The target is a TfoX N-terminal domain-containing protein from Actinomycetes.

Target sequence: MTAPDSDARALLASRIRALLTTQPNVRERTMFGGVSFMVDERMAVAAGRDGDLLVRTNPDDYQAHLERGAVQAEMGNNRPMGRGWLKVPAAALASESELGFWLEIGLQSGSLRD

Starting nanobody, numbered sequentially like the target: QVQLVETGGGLVQAGGSLRLSCAASGRTSRLKYMAWFRQAPGTEREFVALIFLFGITIYADSVKGRFVISRDNDKNMAYLQMNSLKSEDTAIYYCGASENRRGPLLTRVEGYDYWGQGTQVTVSS

Modelled complex:
Amino acid sequence: MTAPDSDARALLASRIRALLTTQPNVRERTMFGGVSFMVDERMAVAAGRDGDLLVRTNPDDYQAHLERGAVQAEMGNNRPMGRGWLKVPAAALASESELGFWLEIGLQSGSLRD
Amino acid sequence: QVQLVETGGGLVQAGGSLRLSCAASGRTSRLKYMAWFRQAPGTEREFVALIFLFGITIYADSVKGRFVISRDNDKNMAYLQMNSLKSEDTAIYYCGASENRRGPLLTRVEGYDYWGQGTQVTVSS
């Protein structure tokens, strides 16, 4: 029997990997229970077990991204991760352009700022 | 504040190739993504391809595998390599650019802050 959470994480990670193949400073880091994509040694995005995307963001943009379909990122026991992190529900990642939008946010926030 | 100028359009036989260029000038430091759209007579302007500042690319299904978008950030240029051209690719091609402040509507014209004047591509059979 296929567990929905494990399939969803793997599928999202595969989509992320495909879009990031040309990014020289992005490294995939597979940890027990998760798949993270690092830029300049900082996590930019991560594929979650429900097919949700964890995205690093500039705190100044946090509220705007909530209005665009992201939600507060949480740790275990529903602890908030702070305004530097967003969760993007799987439903908001259906198209490649939607996924690409959030990946760009994570990459921009994980790299050196202009 | 930003001007976009497309070049490279022209007449080409079906199966042929063309390379379009888009030069951005002015206050370009805040541009985050650039895109190509196209419009045939009597139709709405439709998405072709986009490229983000960090190089992520997105294509319309109708051009996947045939078109390649690229950019040179140092020169503020975007390019569209169009291969295996078909008569249905005939259109005016427009370059668009965005500061990424309009949300995830990147395949719609409303997602773009600046537009060029367009360049005609005509594919003859």

All structures and binding changes described here are computational predictions, not laboratory measurements.

## Step 1: Two arginines in CDR3

The replacements are p.Arg101Tyr/p.Arg102Tyr. Binder Arg101 makes a backbone hydrogen bond to target Arg68, which binder Arg102 only grazes. The variant outperforms the starting design in silico and becomes the baseline.

Binder Tyr101 lies against target Phe101, Glu104 and Ile105 and hydrogen-bonds to that glutamate, while Tyr102 finds no stable partner. Binder Lys64 also gains a salt bridge to target Glu96. Aromatic packing and less positive charge near target Arg68 may both help.

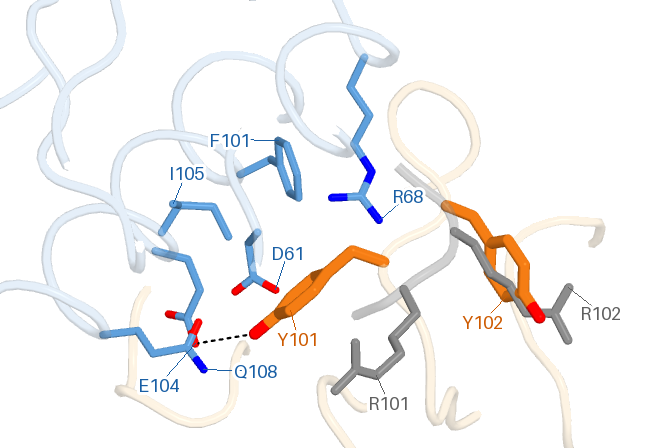
Binder p.Arg101Tyr/p.Arg102Tyr near target Arg68, Phe101, Glu104 and Ile105, with old side chains gray, new ones orange and target residues blue. Only one of the repeated predictions is pictured each time, with dashes for its possible hydrogen bonds; the text counts only contacts that most of the models share.

## Step 2: Positions 53 and 56

In p.Leu53Val/p.Ile56Tyr, both sites belong to CDR2. The backbone of binder Leu53 hydrogen-bonds to target Glu104, and binder Ile56 nestles among target Leu20, Leu103, Glu104 and Leu107. The pair is computed to be strongly unfavorable.

No reliable complex emerges. Tyrosine may be too large for this leucine-lined patch, although the valine could also contribute.

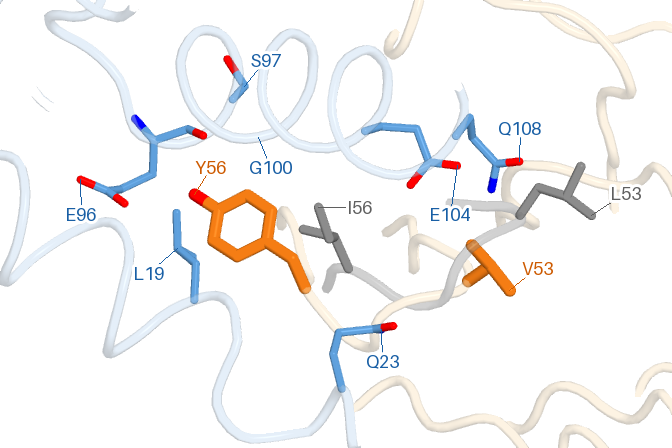
Binder p.Leu53Val/p.Ile56Tyr with target Leu19, Gln23, Gly100 and Glu104.

## Step 3: Positions 53 and 58

Next comes p.Leu53Ala/p.Ile58Leu. Binder Leu53 bonds through its backbone to target Glu104, and binder Ile58 rests on target Glu96 and Ser97. The change is predicted to weaken binding.

Ala53 and Leu58 keep the same partners, so the contacts do not explain the loss.

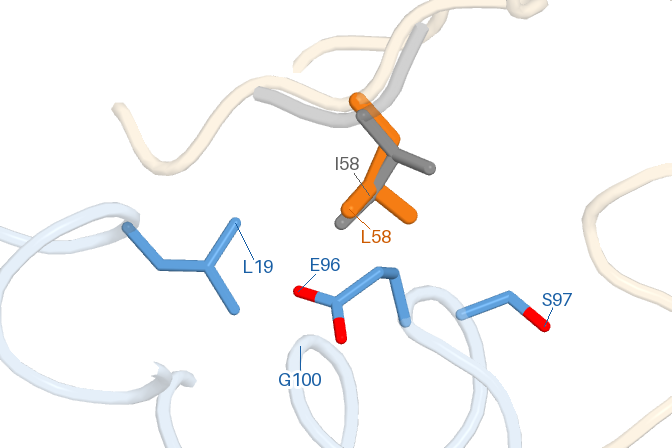
Binder p.Ile58Leu beside target Glu96 and Ser97.

## Step 4: Phenylalanine and serine

With p.Leu53Phe/p.Ile56Ser, the binder changes the leucine that bonds to target Glu104 and the isoleucine on the target's leucine patch. This variant underperforms badly in silico.

Its placement on the target is uncertain. A small, polar serine would probably cover the leucines poorly, but the phenylalanine's effect cannot be separated.

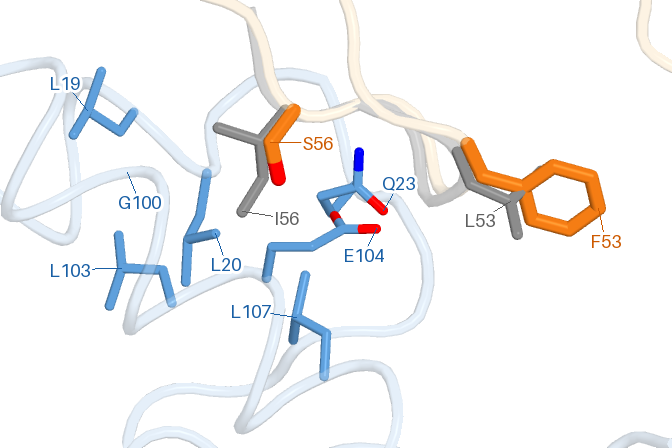
Binder p.Leu53Phe/p.Ile56Ser, laid onto the earlier pose, near target Leu20, Leu103, Glu104 and Leu107.

## Step 5: Aspartate at 54

The single replacement p.Phe54Asp removes a CDR2 ring that leans on target Glu104 and Gln108, at a position whose backbone bonds to target Gln23 and Glu104. It is predicted to weaken binding sharply.

No dependable pose is found. The likely problem is a negative charge beside the target's negative Glu104.

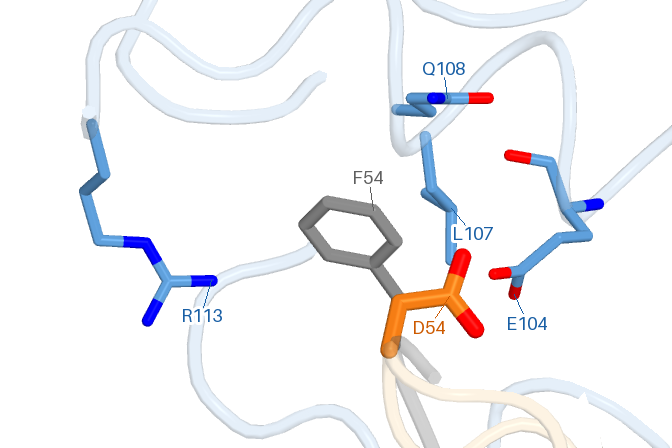
Binder p.Phe54Asp, laid onto the earlier pose, near target Glu104, Leu107 and Gln108.

## Step 6: The CDR2 phenylalanines

Here p.Phe52Lys/p.Phe54Asn replaces two binder rings. Phe52 covers target Gly100, Phe101 and Glu104, and Phe54 meets target Glu104 and Gln108. The result is computed to be highly unfavorable.

The binding mode is unresolved. Glycine leaves a flat spot on the target helix that a ring can cover, and a flexible, charged lysine is probably a poor substitute. The asparagine may add to the loss.

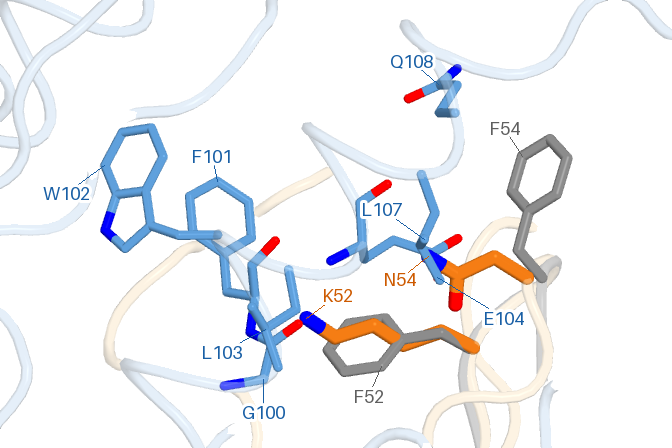
Binder p.Phe52Lys/p.Phe54Asn, laid onto the earlier pose, near target Gly100, Phe101, Glu104 and Gln108.

## Step 7: Positions 54 and 58

The pair p.Phe54Ile/p.Ile58Ala alters binder side chains resting on target Glu104 and Gln108, and on target Glu96 and Ser97, respectively. It underperforms the baseline in silico.

Ile54 keeps its predecessor's contacts and adds target Leu107, Ala58 keeps its partners, and the backbone of binder Tyr59 gains a bond to target Glu96. However, binder Gly55 loses its backbone bond to target Gln23, and binder Ile56 loses target Leu107. These losses, or alanine's smaller surface, may outweigh the gains.

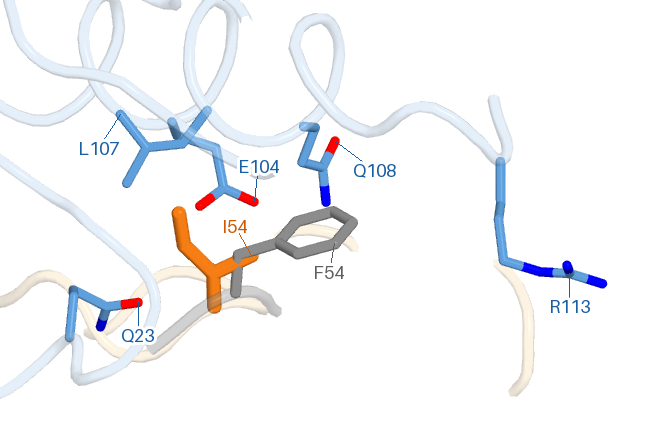
Binder p.Phe54Ile with target Gln23, Glu104, Leu107 and Gln108.

## Step 8: Positions 55 and 56

In p.Gly55Ser/p.Ile56Val, the binder exchanges a glycine whose backbone bonds to target Gln23 and the isoleucine on the leucine patch. The replacements are computed to be unfavorable.

Ser55 preserves the bond, but Val56 meets only target Gly100, and binder Tyr101 loses its hydrogen bond to target Glu104. Valine, one carbon smaller, seems too short to reach the leucines.

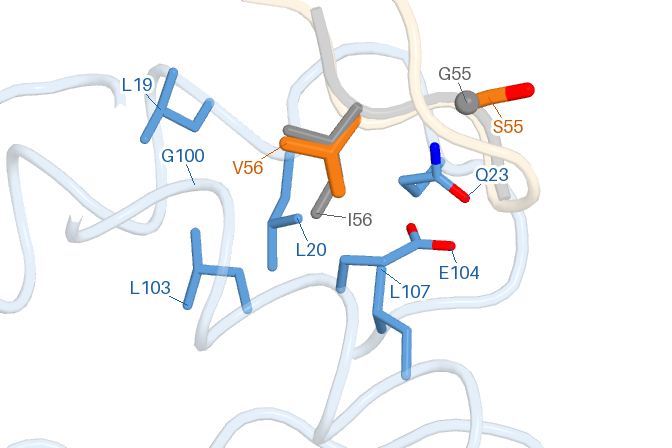
Binder p.Gly55Ser/p.Ile56Val near target Leu20, Gln23, Gly100, Leu103 and Leu107.

## Step 9: One ring from each of two loops

This step tests p.Phe54Asn/p.Tyr101Leu. Binder Phe54 contacts target Gln23, Glu104 and Gln108, while binder Tyr101 spans target Phe101, Glu104 and Ile105. Predicted binding becomes much weaker.

Asn54 adds a hydrogen bond to target Glu104 and packs against target Leu107 instead of Gln108. Binder Leu101 retains only target Phe101, and binder Gly55 loses its bond to target Gln23. The shrunken CDR3 contact is a plausible cause, though not an isolated one.

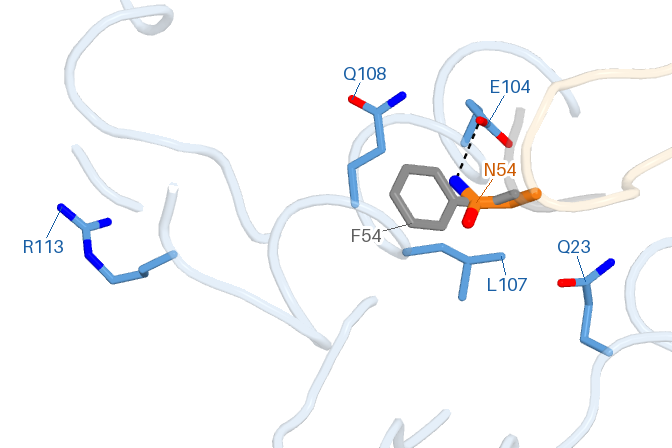
Binder p.Phe54Asn with target Gln23, Glu104, Leu107 and Gln108.

## Step 10: CDR1 and CDR3

The replacements p.Lys32Arg/p.Thr107Pro affect the periphery: binder Lys32 has no lasting target contact, and binder Thr107 just brushes target Ser97. Together they are predicted to strengthen binding, and both enter the baseline.

Pro107 still only brushes the serine, and Arg32 sits near the like-charged target Arg68. Binder Tyr101 trades its contacts with target Glu104 for packing against Arg68, binder Pro104 reaches target Glu98, and the binder's Lys64 salt bridge disappears. Proline may stiffen CDR3 usefully, but these mixed changes give no clear explanation.

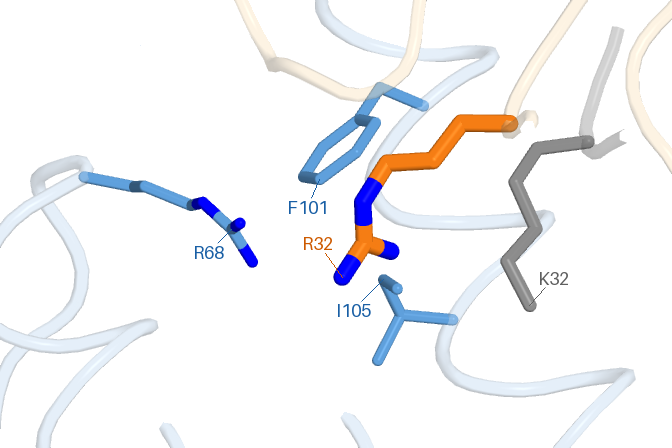
Binder p.Lys32Arg near target Arg68, Phe101 and Ile105.

## Step 11: Positions 56 and 104

With p.Ile56Val/p.Pro104Ile, the binder changes its contact with the leucine patch and the CDR3 proline resting on target Glu98. The variant underperforms in silico by a wide margin.

The pose shifts. Val56 again meets only target Gly100, and binder Ile104 scarcely reaches target Glu98. Binder Arg32 and Tyr101 leave target Arg68, the tyrosine gaining target Ile105. Lost leucine packing probably matters, perhaps compounded by a looser CDR3.

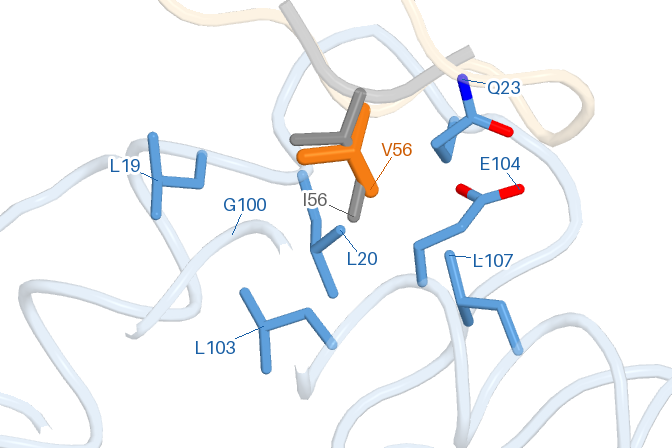
Binder p.Ile56Val with target Leu20, Gly100, Leu103 and Leu107.

## Step 12: Arginine at 56

On its own, p.Ile56Arg replaces the binder side chain lying among target Leu20, Leu103, Glu104 and Leu107. It is computed to be very unfavorable.

The complex cannot be modelled with confidence. Despite the nearby glutamate, this site appears to need a compact hydrophobic group, since burying a charge among leucines is costly.

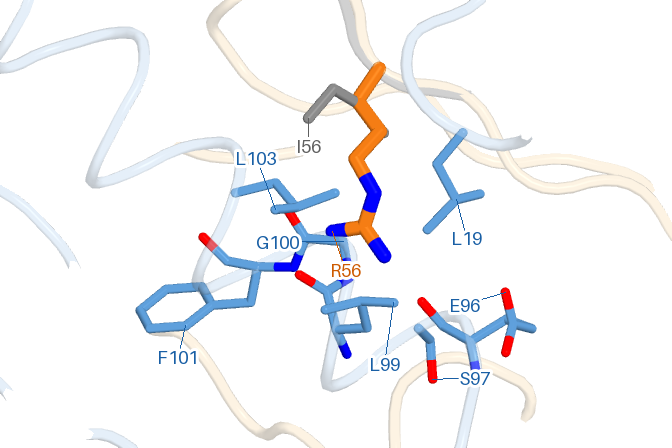
Binder p.Ile56Arg, laid onto the earlier pose, near target Leu19, Glu96, Gly100 and Leu103.

## Step 13: Positions 52 and 58

In p.Phe52Glu/p.Ile58Asn, polar residues replace the binder ring over target Gly100, Phe101 and Glu104 and the isoleucine on target Glu96 and Ser97. A large loss of binding is predicted.

No trustworthy pose results. Two hydrophobic contacts are removed at once, and Glu52 would probably also repel target Glu104.

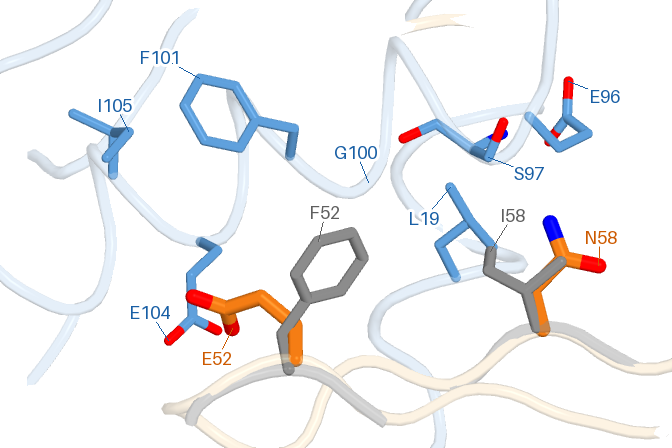
Binder p.Phe52Glu/p.Ile58Asn, laid onto the earlier pose, near target Glu96, Ser97, Phe101 and Glu104.

## Step 14: Threonine at 54

The replacement is p.Phe54Thr. In the current baseline, binder Phe54 lies against target Glu104 and Gln108, with a backbone bond to the glutamate. The change is computed to be favorable and is carried forward.

Thr54 keeps those contacts and adds a backbone bond to target Gln23, another hydrogen bond to Glu104 and packing against target Leu107. Binder Arg32 and Tyr101 move off target Arg68, and the tyrosine picks up target Ile105.

Threonine seems to suit this mixed surface by offering a hydroxyl to the glutamate and a methyl to the leucine. Asn54 makes a similar bond in step 9, so that bond alone does not guarantee a better design.

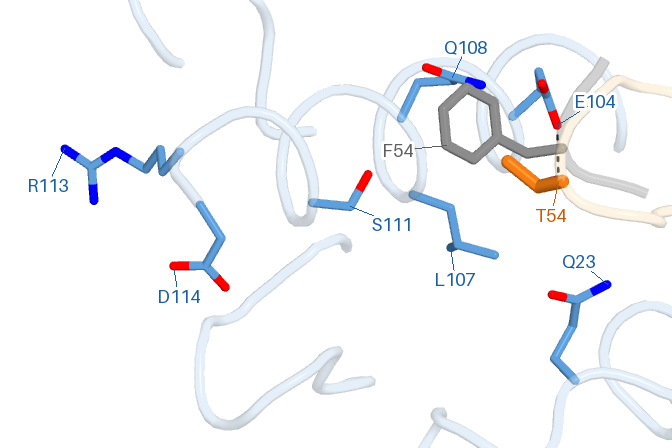
Binder p.Phe54Thr with target Gln23, Glu104, Leu107 and Gln108.

## Step 15: Glutamate at 54

Next, p.Thr54Glu replaces the binder threonine that hydrogen-bonds to target Glu104 and touches target Leu107 and Gln108. It greatly underperforms the baseline in silico.

Backbone bonds and packing survive, but the extra hydrogen bond gives way to two neighboring negative charges. Together with the aspartate result, this points to repulsion by target Glu104.

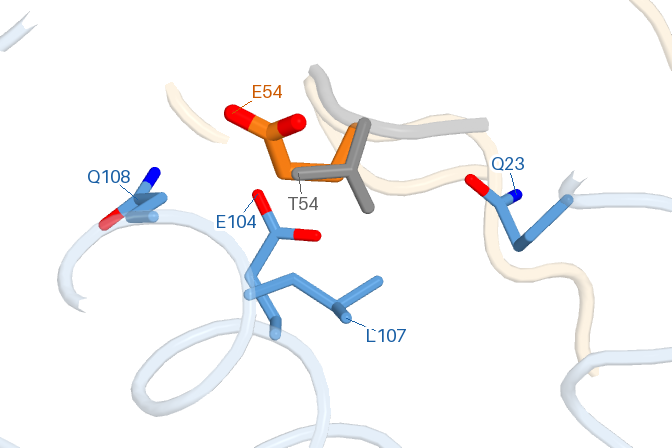
Binder p.Thr54Glu with target Gln23, Glu104, Leu107 and Gln108.

## Step 16: Two valines

The pair p.Phe52Val/p.Ile56Val trims the binder side chains covering target Gly100 and Phe101 and the leucine patch. It is predicted to weaken binding severely.

No convincing arrangement is found. Both positions remain hydrophobic, which suggests that size and shape matter too.

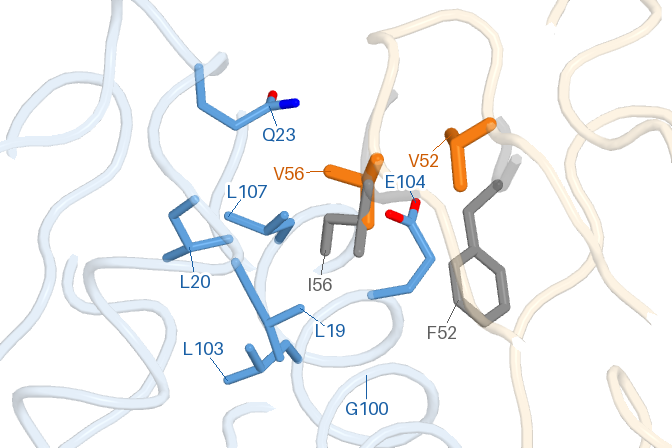
Binder p.Phe52Val/p.Ile56Val near target Leu20, Gly100, Leu103 and Leu107.

## Step 17: Positions 52 and 57

In p.Phe52Tyr/p.Thr57Leu, binder Phe52 starts on target Gly100, Phe101 and Glu104, and binder Thr57 only skims target Leu19. The pair is computed to be roughly neutral, so the baseline stays.

Tyr52 keeps target Phe101 and Glu104 but loses Gly100, Leu57 remains marginal, and binder Leu53 loses its backbone bond. Meanwhile, binder Pro104 gains target Ser97 and Phe101, and binder Leu105 gains target Glu98. Retaining a ring at 52 probably preserves the fit, with gains and losses balancing.

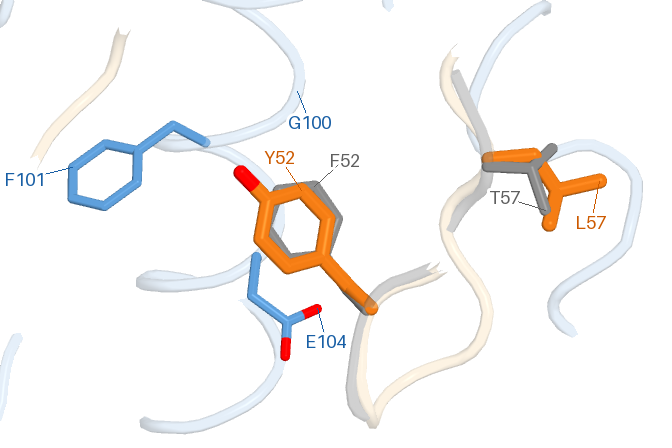
Binder p.Phe52Tyr/p.Thr57Leu near target Gly100, Phe101 and Glu104.

## Step 18: Positions 103 and 106

The CDR3 replacements p.Gly103Phe/p.Leu106His involve binder residues that lightly touch target Phe101, with Leu106 also grazing target Ser97. The variant performs about like the baseline in silico and is not kept.

Binder Phe103 settles against target Arg68, Glu98 and Phe101, and His106 hydrogen-bonds to the backbone and side chain of target Ser97. Added contacts bring no predicted gain here, perhaps because loop strain or displacing water offsets them.

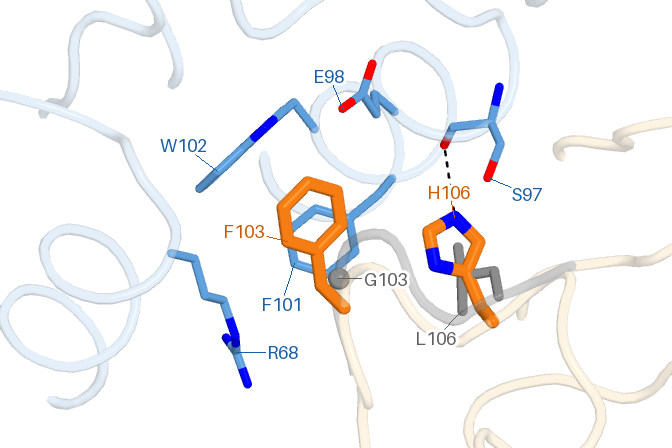
Binder p.Gly103Phe/p.Leu106His near target Arg68, Ser97, Glu98 and Phe101.

## Step 19: Position 105

With p.Leu105Tyr, the binder changes a CDR3 residue that has no consistent target partner. Predicted binding is essentially unchanged, and the baseline stands.

Tyr105 has no partner either, which probably explains the indifference.

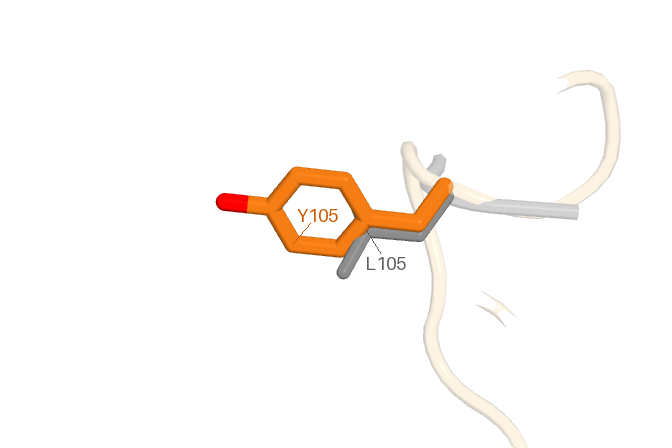
Binder p.Leu105Tyr, with no target residue close enough to be drawn.

## The resulting design and its interface

The best design comes from step 14 and carries p.Lys32Arg/p.Phe54Thr/p.Arg101Tyr/p.Arg102Tyr/p.Thr107Pro. It far outperforms the starting nanobody in silico, and its interface is predicted with confidence.

Final sequence: QVQLVETGGGLVQAGGSLRLSCAASGRTSRLRYMAWFRQAPGTEREFVALIFLTGITIYADSVKGRFVISRDNDKNMAYLQMNSLKSEDTAIYYCGASENYYGPLLPRVEGYDYWGQGTQVTVSS

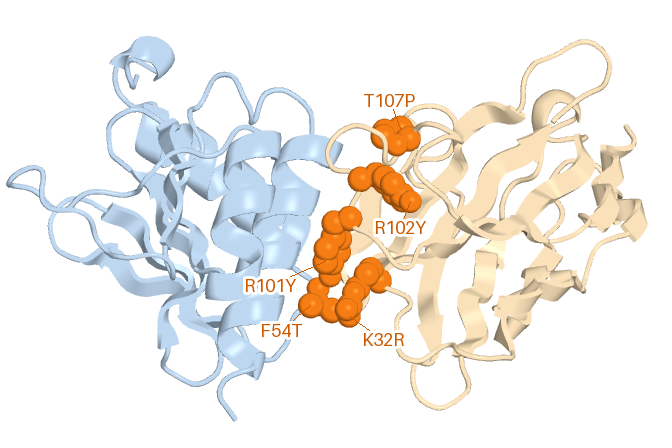
The whole final complex, with the target pale blue, the binder pale orange and side chains that differ from the start as orange spheres.

The predictions favor a binder that covers the target helix running from Glu96 to Gln108, mainly through CDR2. They favor an aromatic ring at binder position 52, over target Gly100 and Phe101, and isoleucine at 56, against target Leu20, Leu103 and Leu107. Binder Ile58 extends this surface to target Leu19, Glu96 and Ser97, though its role is never tested alone.

Target Glu104 is the polar hub, bonding to the backbones of binder Leu53 and Thr54. At 54, the preferred residue is the small, neutral threonine, which can both donate a hydrogen bond and pack. In CDR3, the favored designs carry tyrosine at 101, against target Phe101, Glu104 and Ile105, and the best also has Pro107 on target Ser97.

The predictions argue against acidic residues near target Glu104 and against charge at binder position 56. Variants that shrink or enlarge Ile56, or remove the ring at 52, also consistently fall behind, although most carry a second replacement. Larger side chains at binder positions 57, 103 and 105 bring no computed gain in the variants tried.